Researcher: How can a binder cover a surface where greasy side chains sit among arginines and aspartates, without stranding those charges away from water? That is the problem at this mostly helical site on a DUF86 domain-containing protein from Micrococcaceae.

The target sequence is: MNHTPDGAAGGHFAHRKRQESTFSLAEAPPERILTLLEAMEQRLDWAREIVAEGEEAFNRPANWRSRESLKSISMDLNTAADRFPERVREQYPDIPWRALRGLRNILAHDYTSTRYDILWNTAKRDLPRVRSQLAALRADIEGQPTGRDD

The starting 70-residue minibinder is: NDFFDDFFDEEFFDFDDLDTPDGQMSLNFMIDFLKAMIKEFEAEGMDNSEDDEGRKEYIKLKKKLKELEA

Computed backbone of the complex, before any changes:
Amino acid sequence: MNHTPDGAAGGHFAHRKRQESTFSLAEAPPERILTLLEAMEQRLDWAREIVAEGEEAFNRPANWRSRESLKSISMDLNTAADRFPERVREQYPDIPWRALRGLRNILAHDYTSTRYDILWNTAKRDLPRVRSQLAALRADIEGQPTGRDD
Amino acid sequence: NDFFDDFFDEEFFDFDDLDTPDGQMSLNFMIDFLKAMIKEFEAEGMDNSEDDEGRKEYIKLKKKLKELEA
Repeated sequence: MNHTPDGAAGGHFAHRKRQESTFSLAEAPPERILTLLEAMEQRLDWAREIVAEGEEAFNRPANWRSRESLKSISMDLNTAADRFPERVREQYPDIPWRALRGLRNILAHDYTSTRYDILWNTAKRDLPRVRSQLAALRADIEGQPTGRDD
Repeated sequence: NDFFDDFFDEEFFDFDDLDTPDGQMSLNFMIDFLKAMIKEFEAEGMDNSEDDEGRKEYIKLKKKLKELEA
């Protein structure tokens, strides 16, 4: 029994297109991408707040919370970047996806005693640019779900 | 070179094209790693050590850092 009104040969359902789910693309729905984007943006904003406290404050022994927060922020950025579909990452090469996914190696390496220095410098030097580059991806998701800027 | 290969896995770090965002961020990671190692060697006295192996390694780290920052 066929309950598509378009018939068997020409309709969206006749080709077994992805209209049988709640999303038009099963692999990379815009809502999932937006969720990942929001997670990254929030972590980048939190990292900016930690950097704004200053390097001396960050390294003060009593300020262990900021150091642990930056570690958690960095891990969450790694996780979010890793979860972006490869197709999306390939379309936005101005975002350093591979290096963001490499934060895991920084966090887990045998020289962990220097880990906070590296995370601090990354947050101060690199993450503001990442924050800025995500704006292009957000604009495309909110205004042009299929297009990208040239 | 070889002492960085385990830390800077090619899957996640791009040193082949430094003009890309991945290349720039990968370069920055390497620079920061070298700076951290140099700082640690100096704190241990290896920059003025009579230990030839420690001082040779320190000099190699400083040379590599200078090359990357050029």

Modeller: Every structure and binding outcome here is a computed prediction, not a measurement.

Researcher: What happens with Phe7Trp + Asp32Ser in the binder?

Modeller: It ranks higher and becomes the running best. In the first helix, Trp7 keeps phenylalanine's contacts with target Ile106 and His109, hydrogen-bonds to that histidine and reaches Thr114 and Ile118. In the second helix, Ser32 gives up a salt bridge to target Arg125, keeps a hydrogen bond to Asn121 and meets Ile118. The larger ring plausibly buries more nonpolar surface, but either edit could be responsible.

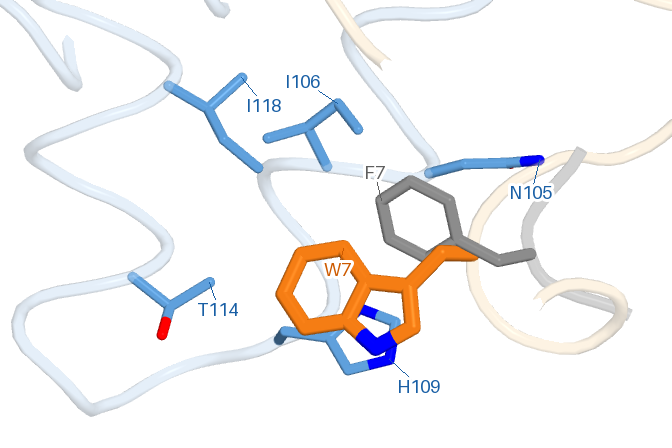
Phe7Trp near target Ile106, His109, Thr114 and Ile118, with the old side chain gray, the new one orange and target residues blue. Here and below, any dashes link polar atoms that lie close in one sampled model; the discussion ignores those that don't recur across predictions.

Researcher: And Met25Ser?

Modeller: Predicted affinity is far lower. Met25, in the second helix, lies against target Pro96, Ala99, Leu100 and Asp126. Serine is probably too short and polar to fill that space, and the mutant cannot be placed reliably.

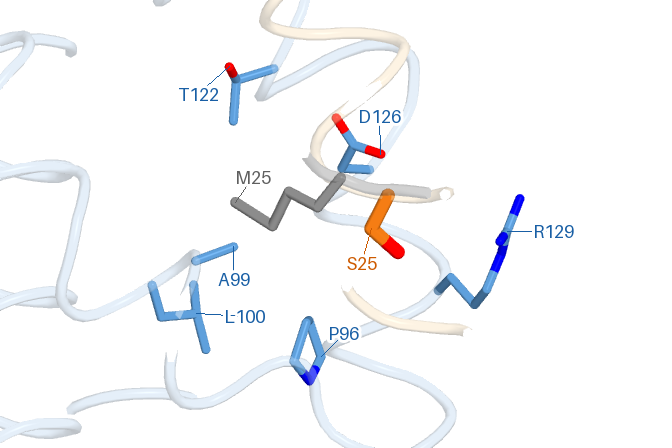
Met25Ser laid onto the earlier pose, near target Pro96, Ala99, Leu100 and Asp126.

Researcher: What about Phe12Glu + Ser32Gln?

Modeller: That ranks far lower. Loop residue Phe12 covers target Arg101 and Gly102, whereas glutamate only grazes them, despite the nearby positive charge. Gln32 still touches target Asn121 but loses the hydrogen bond. Either loss could matter.

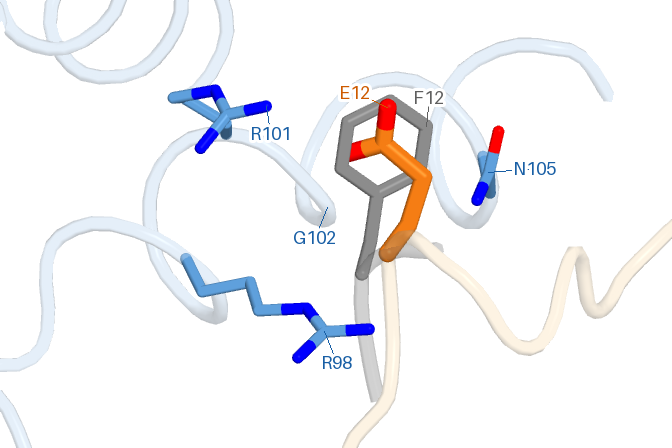
Phe12Glu near target Arg98, Arg101, Gly102 and Asn105.

Researcher: How does Phe12Tyr fare?

Modeller: Predicted affinity is about the same, so the running best stays. Tyrosine also covers target Arg101 and Gly102, although a backbone hydrogen bond to Ala99 goes. Either ring seems to serve.

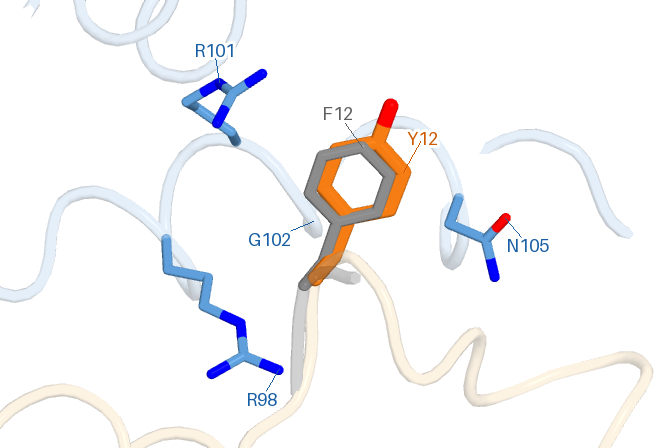
Phe12Tyr beside target Arg101 and Gly102.

Researcher: And Asn28Asp + Phe29Gly?

Modeller: By the model, this mutant is far less likely to bind, and its placement is uncertain. Binder Asn28 hydrogen-bonds to target Asp126, which an aspartate might repel. Glycine removes the ring lying against target Ala99, Leu103 and Thr122 and may loosen the second helix. The effects cannot be separated.

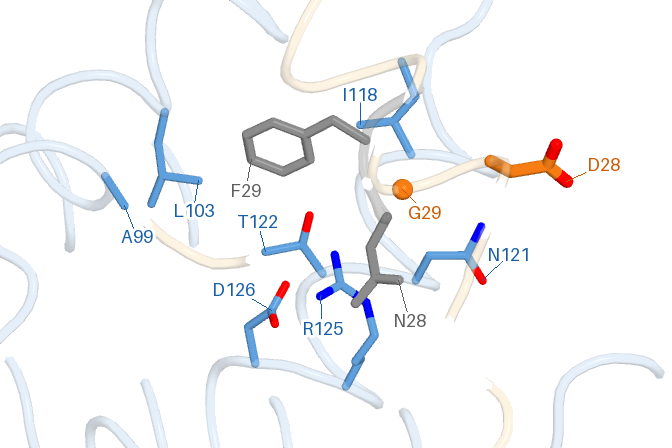
Asn28Asp + Phe29Gly near target Ala99, Leu103, Thr122 and Asp126.

Researcher: What does Ile59Ala do?

Modeller: The ranking is essentially unchanged, and the edit is not kept. Neither side chain at this third-helix position makes lasting contact with the target.

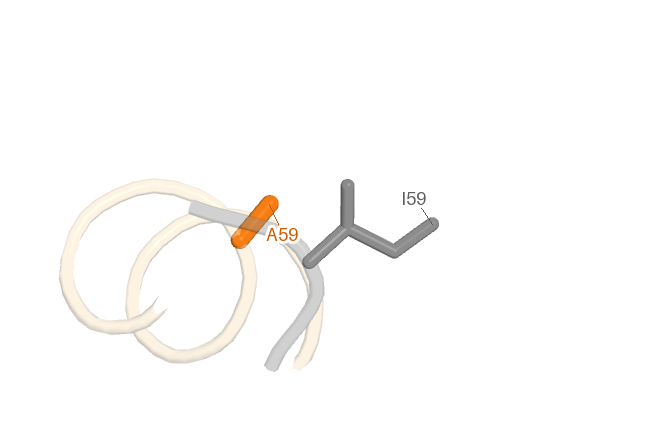
Ile59Ala, with no target residue close enough to draw.

Researcher: And Ala36Ser?

Modeller: It is predicted to stabilize the complex and joins the running best. Alanine in the second helix already touches target Thr114 and Asp117. Serine keeps that fit and hydrogen-bonds to both, so a small hydroxyl appears to suit this polar patch. Binder Glu40 also gains a hydrogen bond to target Ser113.

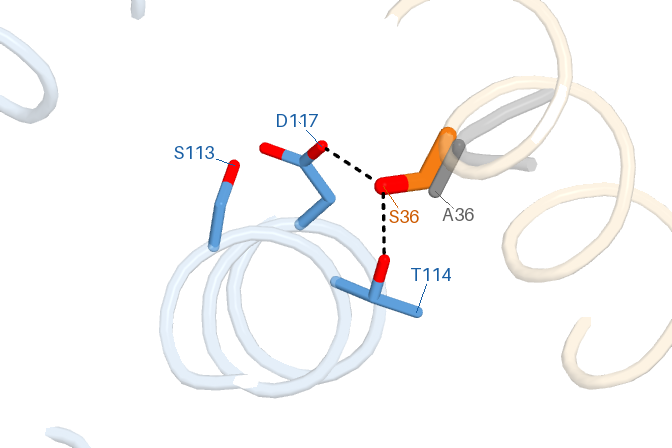
Ala36Ser beside target Ser113, Thr114 and Asp117.

Researcher: What about Trp7Arg + Asp14Trp + Asn28Glu + Lys39Arg?

Modeller: This mutant ranks far lower, with no dependable bound arrangement. It removes the ring against target Ile106 and Ile118, and the loop aspartate paired with target Arg98. It also puts an acid where target Asp126 was met and alters the lysine paired with Asp117. No single edit can be blamed.

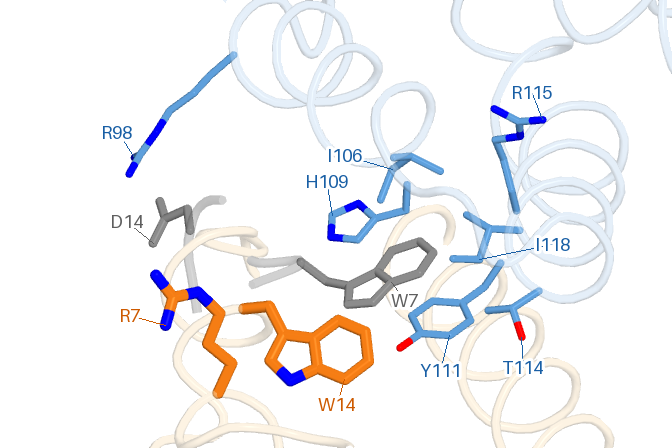
Trp7Arg + Asp14Trp laid onto the earlier pose, near target Arg98, Ile106, His109 and Ile118.

Researcher: How about Phe12Tyr + Ser26Ile?

Modeller: Predicted affinity is higher, and both edits carry forward. In the second helix, Ile26 rests on target Ala99, which serine hardly reached. Tyr12 shifts to target Asn105, and the binder loop loses backbone hydrogen bonds to Arg98. Since Phe12Tyr alone was neutral earlier, the new nonpolar contact is the likelier cause, though the edits may cooperate.

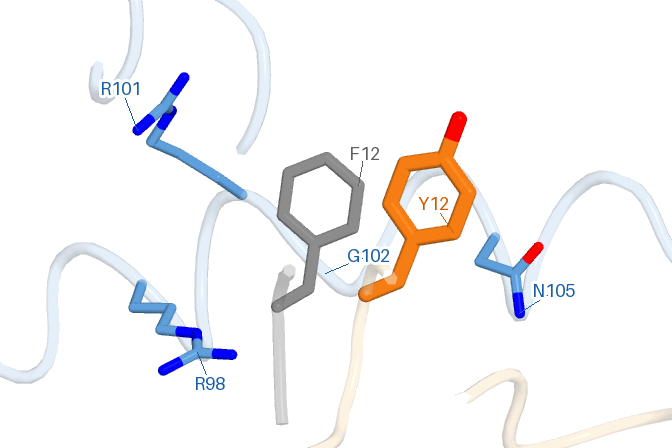
Phe12Tyr near target Arg98, Arg101, Gly102 and Asn105.

Researcher: And Asp6Glu?

Modeller: It ranks about level and is left behind. Either acid in the first helix only brushes target His109, so the extra length seems to offer little.

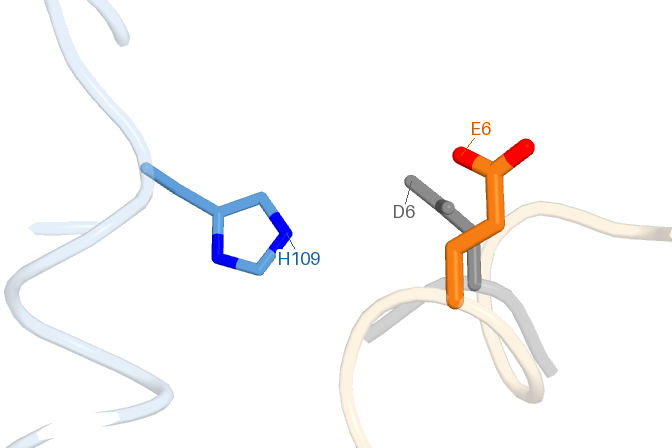
Asp6Glu beside target His109.

Researcher: What happens with Phe15Lys + Glu40Tyr?

Modeller: The pair is predicted to destabilize the complex greatly. Tyr40 loses glutamate's hydrogen bond to target Ser113 and finds no lasting partner, while loop position 15 has none before or after. Binder Trp7 and Tyr12 also lose contacts with target Asn105. These changes do not clearly explain so large a drop.

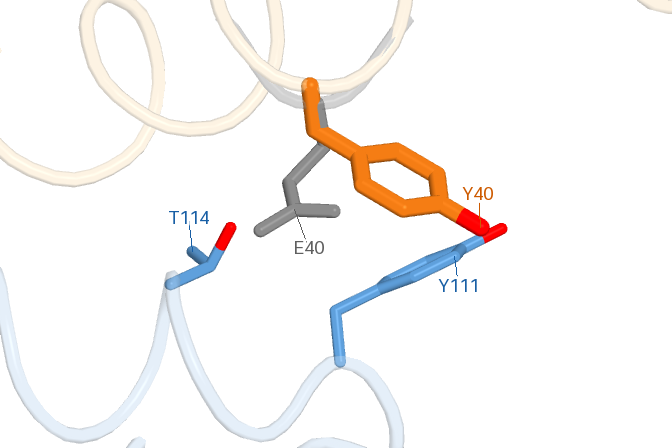
Glu40Tyr near target Tyr111 and Thr114, with the old binder laid onto the new pose.

Researcher: And Pro21Ala?

Modeller: It ranks lower. Both residues touch target Asp94 and Pro96, so the local contacts give no explanation. Proline may help set the start of the second helix.

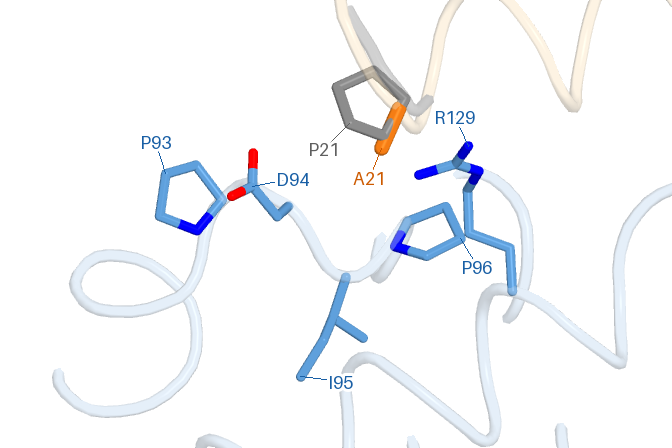
Pro21Ala beside target Asp94 and Pro96.

Researcher: What does Phe29Met do?

Modeller: Predicted affinity barely moves, and the running best stands. Methionine keeps target Leu103 and trades Ala99, Ile106 and Thr122 for Ile118. A flexible nonpolar chain can apparently replace the ring.

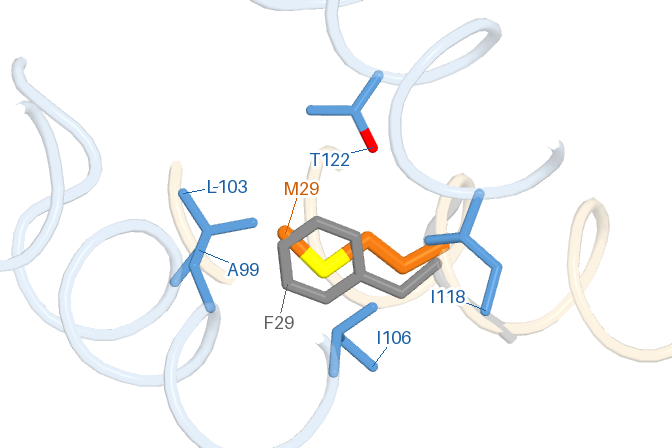
Phe29Met among target Ala99, Leu103, Ile106, Ile118 and Thr122.

Researcher: And Asp6Glu + Trp7Phe + Tyr12Phe + Phe29Met?

Modeller: That mutant is less likely to bind, by the model. Phe7 lacks tryptophan's reach to target Thr114 and Arg115. Glu6 has no lasting contact, Phe12 returns to target Arg101 and Gly102, and Met29 meets target Ile118. Exchanges at those three positions were each neutral alone, which points toward the smaller ring at 7 without proving it.

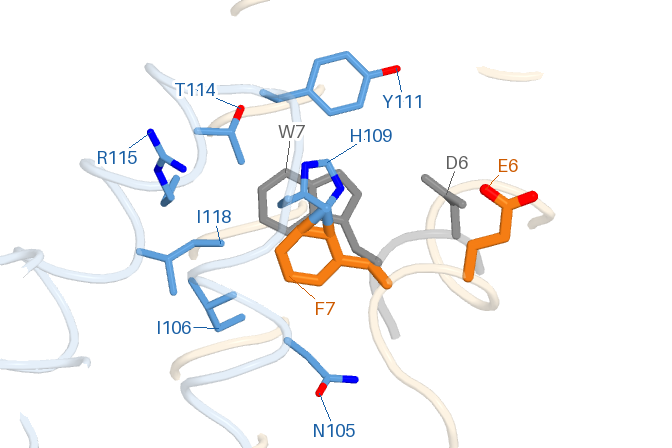
Trp7Phe + Asp6Glu near target Ile106, His109, Thr114, Arg115 and Ile118.

Researcher: How does Phe13Glu + Asp22Tyr fare?

Modeller: Predicted affinity is lower. Early in the second helix, Asp22 hydrogen-bonds to the backbone of target Trp97, Arg98 and Ala99, as a carboxylate capping a helix would. Tyrosine touches that stretch without those bonds. In the loop, Glu13 loses the ring's packing against target Gly102, Asn105 and Ile106. Both losses could contribute.

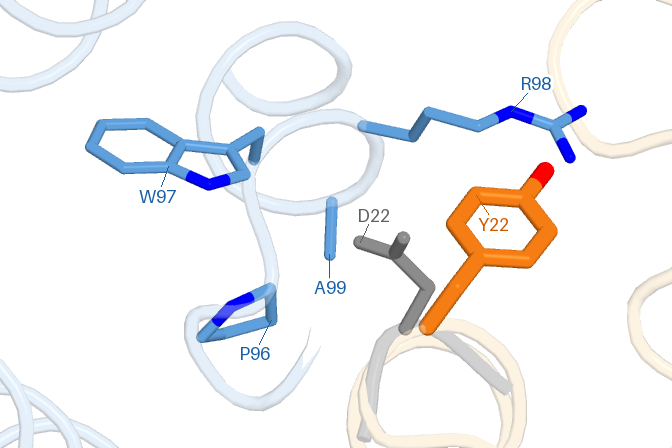
Asp22Tyr beside target Pro96, Trp97, Arg98 and Ala99.

Researcher: What about Asp9Pro + Pro21Ala + Leu27Arg + Phe29Met?

Modeller: It ranks higher, and all four edits enter the running best. Pro9 gains contact with target Asn105 and may stiffen the loop, while neighbouring Phe8 meets target Ile106. Ala21 keeps proline's partners, Arg27 has no lasting target contact, and Met29 now leans on target Ile118. Alone, Pro21Ala ranked lower and Phe29Met was neutral, so the gain probably involves Pro9, Arg27 or the combination.

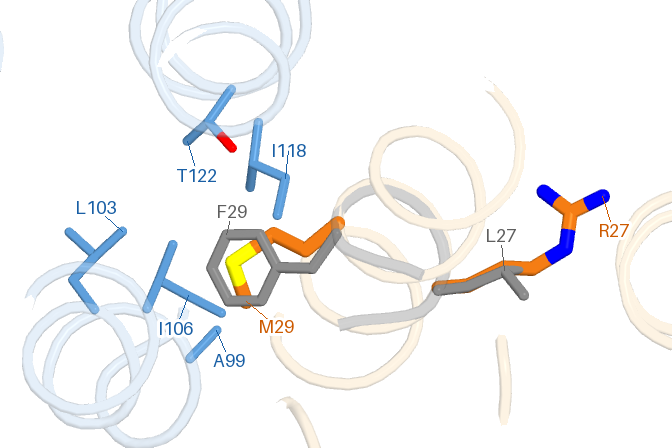
Phe29Met + Leu27Arg with target Ala99, Leu103, Ile106, Ile118 and Thr122.

Researcher: And Ala21Pro + Met25Phe + Asn28Arg + Ser36Val?

Modeller: By the model, binding is far less likely. Phe25 loses target Leu100 while reaching Thr122 and Leu127. Arg28 forms a salt bridge with target Asp126 but approaches the like charge of Arg129. Val36 loses serine's hydrogen bonds, and Pro21 retains only target Asp94. The cost may be shared.

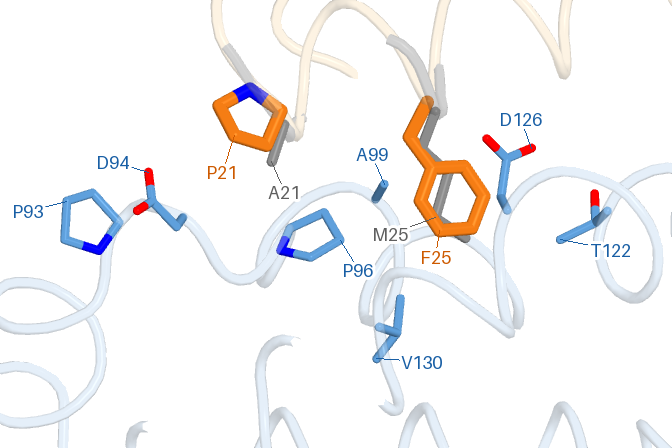
Met25Phe + Ala21Pro near target Asp94, Pro96, Ala99, Thr122 and Asp126.

Researcher: Which design is best overall?

Modeller: The one carrying Phe7Trp + Asp9Pro + Phe12Tyr + Pro21Ala + Ser26Ile + Leu27Arg + Phe29Met + Asp32Ser + Ala36Ser. It ranks far higher than the start, and its interface is predicted with confidence.

Its sequence is: NDFFDDWFPEEYFDFDDLDTADGQMIRNMMISFLKSMIKEFEAEGMDNSEDDEGRKEYIKLKKKLKELEA

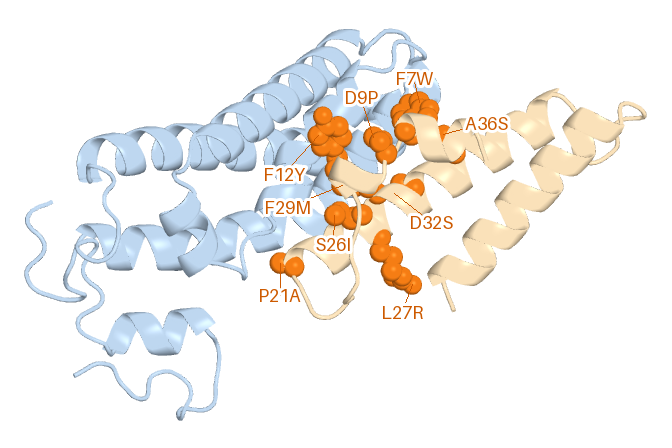
The whole final complex, with the target pale blue, the binder pale orange and side chains that differ from the start as orange spheres.

Researcher: So what does this target want from a binder?

Modeller: The predictions favor nonpolar cover from tryptophan at binder position 7, spanning target Ile106 to Ile118, and methionine at 25, against target Pro96, Ala99 and Leu100. Around these go aromatic rings at 12 and 13, isoleucine at 26, and methionine or phenylalanine at 29.

They also favor compact polar partners: binder Ser36 for target Thr114 and Asp117, binder Asp22 for the target backbone at Trp97 to Ala99, and binder Asn28 for target Asp126, with binder Ser32, Lys39 and Glu40 retained. Single edits directly support Met25 and Ser36, while most other preferences are inferred from combinations.

The predictions argue against serine at 25 and, less certainly, against glycine at 29, acids replacing the rings at 12 or 13, either charge at 28, and trading hydrogen-bonding side chains for bulkier, greasier ones.